Editing a minibinder against a GDSL family lipase

The target is a GDSL family lipase from Bacillota, possibly just one domain of it: MKKPPKIVCLGDSLTYGYPFGPAFSWVNYVAQETGLTMVNAGVNGNTVEDMEKRFTTDVIPHHPDFVVILGGANDAFCSEISIAQTLHHLELIINCAIENQIKPILGLVPLVDEPRVKPKLATLNSSYREIAKLRKIPLLDFETPFLDPSTGNLKTELYLDRVHPNEEGYRVMGKVAVDFFKTFFSRGCQDRSSSGQ

Starting minibinder: MKRLNFALVHNVETGNVLVVSGDNPEEEFAKIAREKVKEFIKELGSDTEEIVKEVDEFDFKLGDELEVEDIIIVVNSPLVED

Backbone model:
Amino acid sequence: MKKPPKIVCLGDSLTYGYPFGPAFSWVNYVAQETGLTMVNAGVNGNTVEDMEKRFTTDVIPHHPDFVVILGGANDAFCSEISIAQTLHHLELIINCAIENQIKPILGLVPLVDEPRVKPKLATLNSSYREIAKLRKIPLLDFETPFLDPSTGNLKTELYLDRVHPNEEGYRVMGKVAVDFFKTFFSRGCQDRSSSGQ
Amino acid sequence: MKRLNFALVHNVETGNVLVVSGDNPEEEFAKIAREKVKEFIKELGSDTEEIVKEVDEFDFKLGDELEVEDIIIVVNSPLVED
Repeated sequence: MKKPPKIVCLGDSLTYGYPFGPAFSWVNYVAQETGLTMVNAGVNGNTVEDMEKRFTTDVIPHHPDFVVILGGANDAFCSEISIAQTLHHLELIINCAIENQIKPILGLVPLVDEPRVKPKLATLNSSYREIAKLRKIPLLDFETPFLDPSTGNLKTELYLDRVHPNEEGYRVMGKVAVDFFKTFFSRGCQDRSSSGQ
Repeated sequence: MKRLNFALVHNVETGNVLVVSGDNPEEEFAKIAREKVKEFIKELGSDTEEIVKEVDEFDFKLGDELEVEDIIIVVNSPLVED
């Protein structure tokens, strides 16, 4: 029988599940709801450069089938880091994943309630959408669920502070990710049942 | 594998986004992107003279980024499958 897919989730505090910890992360929610093998490789405060620097130590040794890449919020808060610099390191992560036979999945970052940062992060997410389109990389959209579709404003009831989801916010991320992975692997389940007889 | 250029232009006030992409040589891409960006800015109906001046001086090279008033422009060149 073919082994279930293994996913490493490379990210920052939003992957770690700050401040509640990994038990409340969307990563754990997906594992519990789907039975998928999920590795939480979130590190609080990481920039995309930090994530890139640790790819070979924190992702590759797990031999995952997929890596979810969710980062850029901390970059956007740092005035010394341009969007172009964040994209450079993102491309390095994607290239390294592909070179190691790991399929990348690109996460869009929930926006933040900080007027000086929100536009920068929104522009970064728009760039992520274009990269995912051009490179045919699956997109895990955590941006849209945090926006009121009628006003375009943040759903502030899902936030603990200006940046981090509260417990309900993490559950929303979890539900979005469960739906993503159930759709993503439904074709694989059909193929496996055909051959598993 | 080949590189495709894109220039992403985000009006952060309205949320409108223009994307210009292609496999043109760098100099030709920059010319195309500059013209499309200037039309995008004019269609927003703002007093755009300073923004247009900044766009005319912008090189549209990989790793370039421009932020002027409510406009952010980012240039990238991902590797894509043929």

All structures and binding effects here are computational predictions, not experimental measurements.

Mutant 1 edits the starting design, which serves as the template, with L8E, V12A and E65W. The binder's L8 lies against target S126 and S127, and V12 against P119. Its E65 touches target S82 and I83 and hydrogen-bonds to the backbone of I83 and A84. How does the mutant fare?

Result: It is computed to be strongly unfavorable, with no reliable binding position. Tryptophan may be a poor substitute for a carboxylate that accepts backbone hydrogen bonds, though the other edits also sacrifice nonpolar surface.

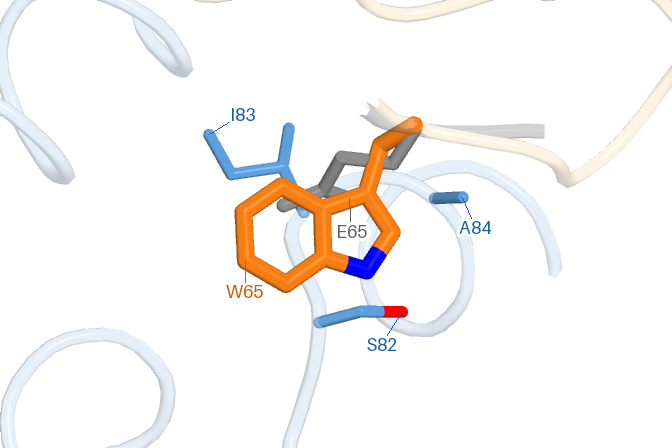
E65W overlaid on the template's pose near S82, I83 and A84, with the old side chain gray, the new one orange and target residues blue. Throughout, dashed lines are the polar contacts of just the one model drawn; the description keeps to bonds found in a majority of the models.

Mutant 2 carries F6Y and I72H. F6 rests on target E130, I131 and L134, and I72 on T123. What does added polarity do here?

Result: The pair is computed to be very unfavorable, and the binder's placement becomes uncertain. Either polar group could be costly to bury.

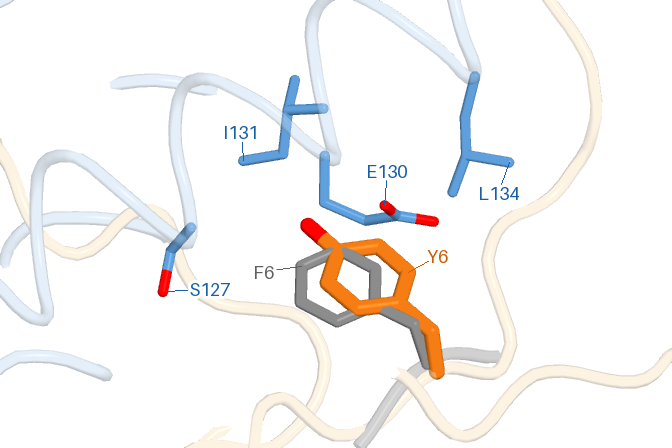
F6Y overlaid on the template's pose beside target S127, E130, I131 and L134.

Mutant 3 combines L8A, N76R and P78Y, whose original residues meet target S126 and S127, L87, and R135, respectively. What follows?

Result: No dependable complex emerges, and the set is computed to be highly unfavorable. Alanine probably leaves a gap, while arginine may suit the greasy L87 poorly.

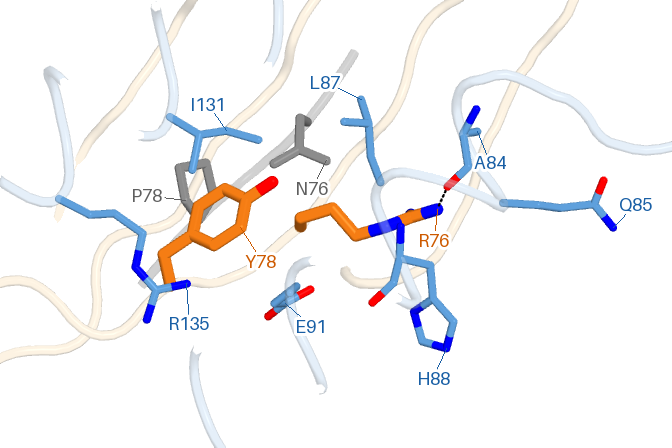
P78Y and N76R with nearby target residues, including L87, E91, I131 and R135.

Mutant 4 makes L4I, E65N and P78E. L4 contacts target L134, E65 the stretch from S82 to A84, and P78 touches R135. Do these edits help?

Result: They are computed to be unfavorable by a wide margin, leaving the binding position unresolved. Asparagine, shorter and uncharged, may be unable to replace E65.

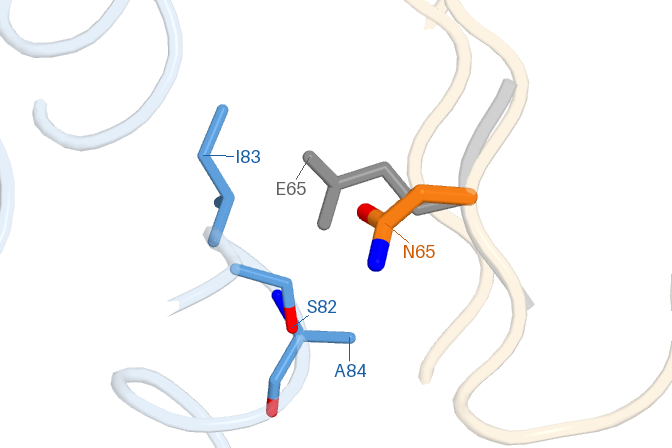
E65N overlaid on the template's pose near target S82, I83 and A84.

Mutant 5 has V17N, E65R and L79Y. V17 grazes target S126, E65 bonds to the target backbone, and L79's own backbone bonds to R135. What is the effect?

Result: This combination is computed to be strongly unfavorable, without a trustworthy pose. Target I83 and A84 begin a helix, where exposed backbone NH groups would likely prefer glutamate to arginine.

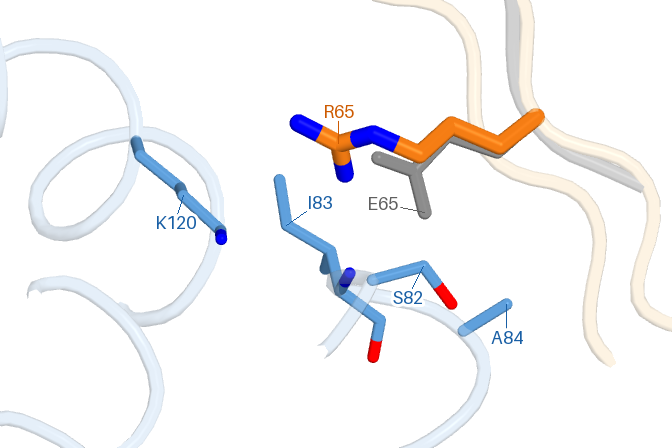
E65R overlaid on the template's pose with target S82, I83, A84 and K120.

Mutant 6 pairs L8M with V74Q. L8 covers target S126 and S127, and V74 sits against I83. How do unbranched side chains compare?

Result: Together they are computed to be very unfavorable, and no clear docking is found. Glutamine plausibly matches I83 badly, and flexible methionine may fit less snugly than leucine.

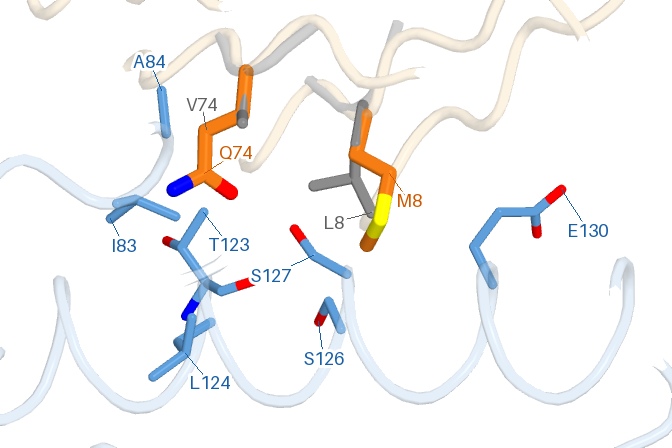
L8M and V74Q overlaid on the template's pose near target I83, A84, S126 and S127.

Mutant 7 introduces F6I, H10N and E65Y. F6 meets target E130, I131 and L134, H10 touches A122 and hydrogen-bonds to T123, and E65 engages the helix start. What happens?

Result: The edits are computed to be heavily unfavorable, with the binder's position in doubt. Losing either ring or the carboxylate could be responsible.

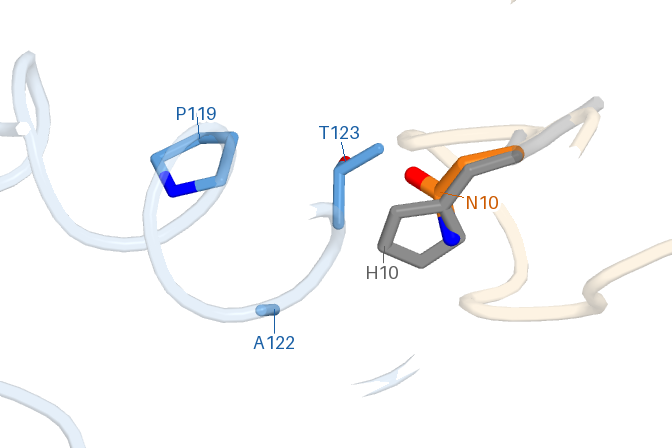
H10N overlaid on the template's pose beside target P119, A122 and T123.

Mutant 8 carries N24K and N76F. N24 is in a loop without lasting target contact, while N76 lies against target L87. How does this compare with the template?

Result: It is computed to be favorable and becomes the template. F76 reaches target L87 and I131, while K24 stays out of contact, so better hydrophobic packing is the likely cause. Elsewhere, binder R3 gains a salt bridge to E91, M1 meets R135 and I72 meets P119. Binder F6 leaves E130 and I131, and E65 loses its bond to A84.

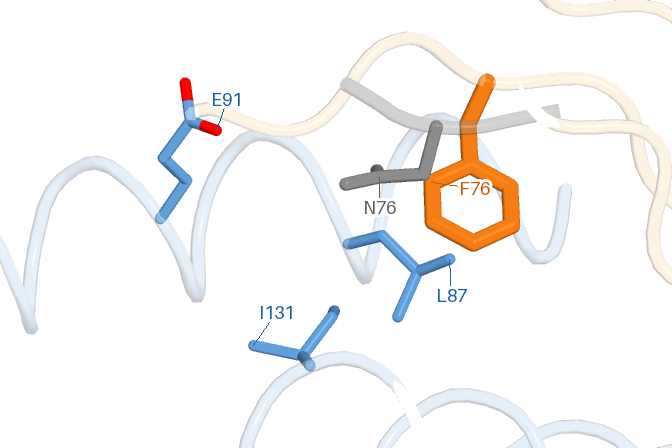
N76F with target L87, E91 and I131.

Mutant 9 applies F6Y and L8V. In this template, F6 touches target L134, and L8 touches S127 and E130. Are the swaps tolerated?

Result: They are computed to be strongly unfavorable. Y6 still meets L134, but V8 only skims its partners, suggesting that valine is too short. Binder M1, E65 and E81 also lose contacts.

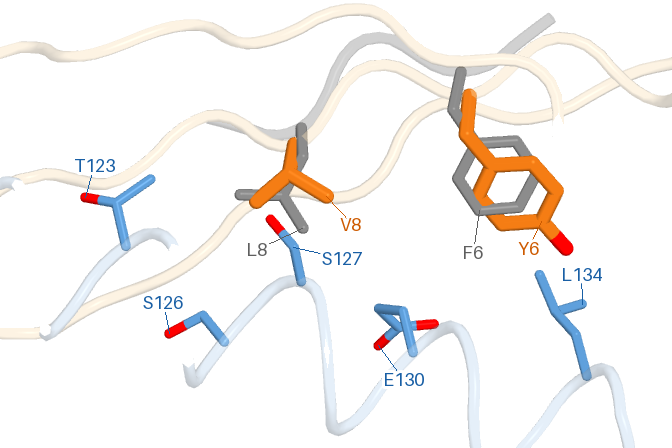
L8V and F6Y with target T123, S126, S127, E130 and L134.

Mutant 10 makes E65Q and L79V. E65 touches target S82 and I83 and bonds to the I83 backbone. L79 contacts E91 and R135, bonding to E91 through its backbone. What do these edits bring?

Result: A large drop follows, as the pair is computed to be unfavorable. Both hydrogen bonds survive, but Q65 loses S82, V79 loses its packing against E91, and binder M1 and E81 lose contacts. A neutral amide may hold the helix start less firmly, although L79V could share the blame.

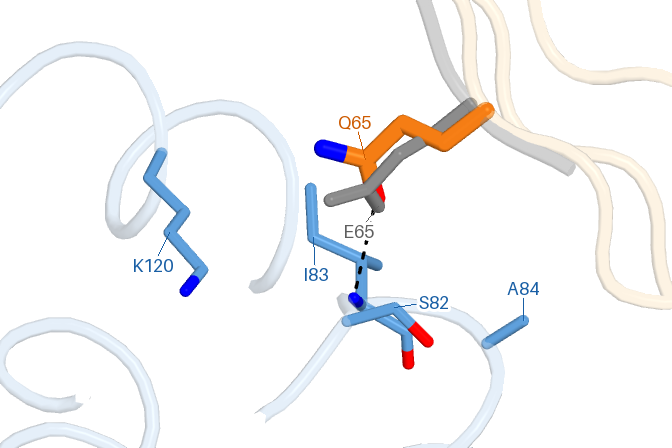
E65Q beside target S82, I83, A84 and K120.

Mutant 11 combines I72V and P78L. I72 rests on target P119 and T123, and P78 on L134. How does the binder respond?

Result: The edits are computed to be favorable, and both enter the template. V72 keeps only T123, whereas L78 spans target E91, I131 and L134. That wider coverage probably outweighs the packing lost between binder and target at E65 and I83, F76 and I131, and L79 and E91, though neither edit is tried alone.

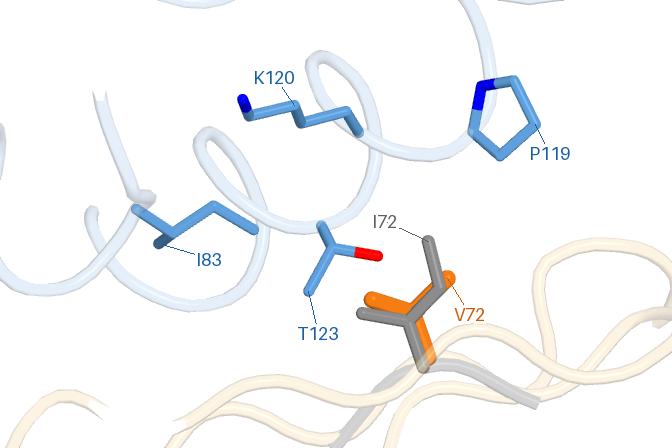
I72V with target I83, P119, K120 and T123.

Mutant 12 has A30S and E67Q. A30 lies in the binder's helix, off the interface, and E67 brushes target P119. Does anything shift?

Result: The pair is computed to be about neutral, so the template stays. S30 forms no lasting contact and Q67 still only brushes P119, suggesting that neither contributes much.

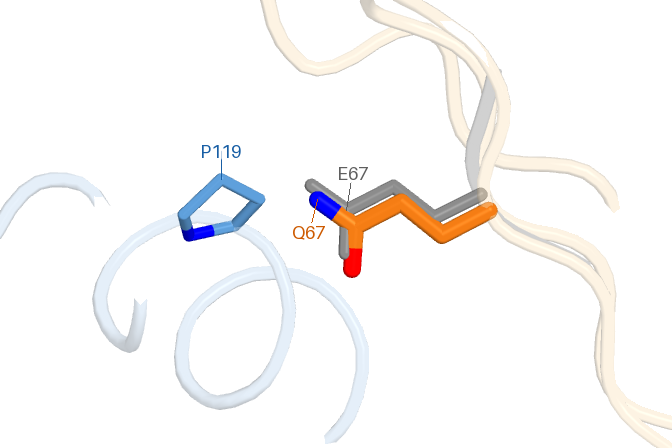
E67Q near target P119.

Mutant 13 carries E26D and T48S in loops, plus V37T in the helix. None of the original residues holds a target contact. What is the outcome?

Result: This set is computed to be favorable and is carried forward. The new residues also stay off the target, while binder F76 regains I131. Any effect seems indirect, and the contacts do not reveal its cause.

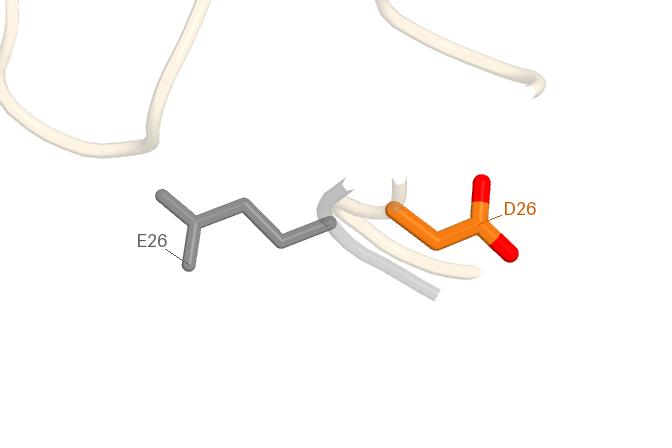
E26D, with no target residue close enough to be drawn.

Mutant 14 makes V17K and D64S. V17 lightly touches target S126, and D64 has no stable partner on the target. How does it fare?

Result: The effect is computed to be essentially neutral, and neither edit is kept. K17 gains a salt bridge to target E130 and a hydrogen bond to the S126 backbone, and V72 reaches P119. Binder H10 loses its bond to S126, so gains and losses may cancel.

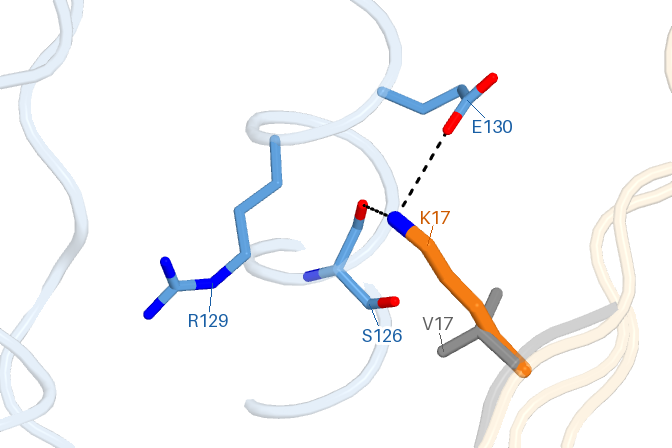
V17K with target S126, R129 and E130.

Mutant 15 applies S48T, E65D and I71D. Of the original residues, only E65 holds the target, touching S82 and bonding to the I83 backbone. What comes of these edits?

Result: They are computed to be strongly unfavorable, with no convincing pose. Aspartate keeps the charge at 65 but may lack the reach, and a charge at 71 could destabilize the binder's sheet.

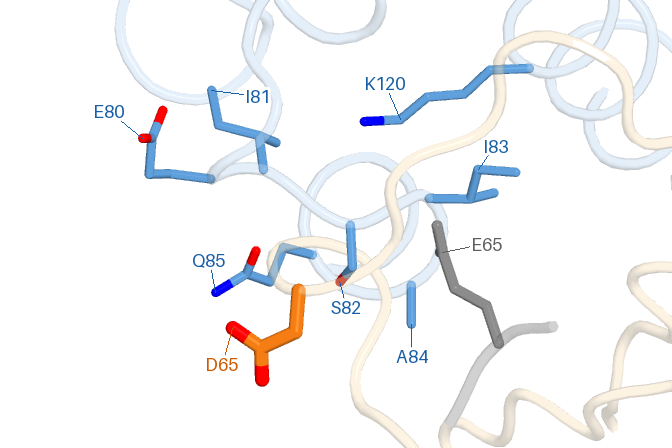
E65D overlaid on the template's pose near target S82, I83, A84 and K120.

The best design is mutant 13, which carries N24K, E26D, V37T, T48S, I72V, N76F and P78L. It is computed to be far more favorable than the start, with a confidently predicted interface.

Its sequence is: MKRLNFALVHNVETGNVLVVSGDKPDEEFAKIAREKTKEFIKELGSDSEEIVKEVDEFDFKLGDELEVEDIVIVVFSLLVED

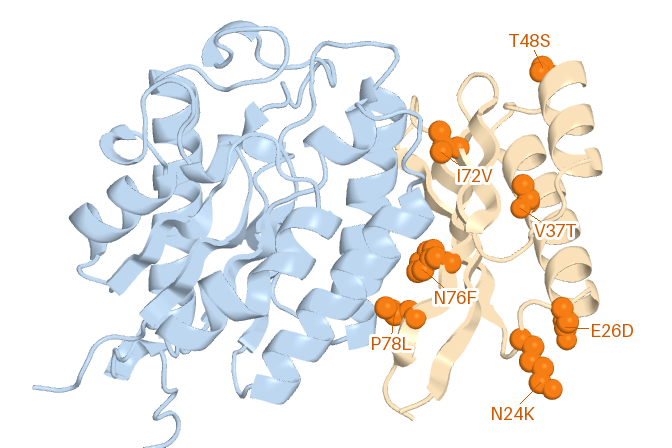
The final complex, with the target pale blue, the binder pale orange and side chains that differ from the start as orange spheres.

The predictions favor a binder sheet that lays hydrophobic side chains across the target's helices. Binder F76 and L78 cover target L87, I131 and L134, with F6 and V80 also on L134. Leucine at 8 fits against target S126 and S127, and valines at 12, 19, 72 and 74 meet P119, E130, T123 and I83, respectively.

The favored polar anchors are binder E65 to the target's I83 backbone, H10 to T123 and S126, R3 to E91, and the L79 backbone to E91 and R135. Glutamate at 65 and leucine at 8 look safest left alone, since every mutant replacing either is computed to be strongly unfavorable. The predictions also discourage replacing F6 or putting polar or charged groups at 72, 74, 76 and 78. Because edits always come in groups, these individual preferences remain inferences.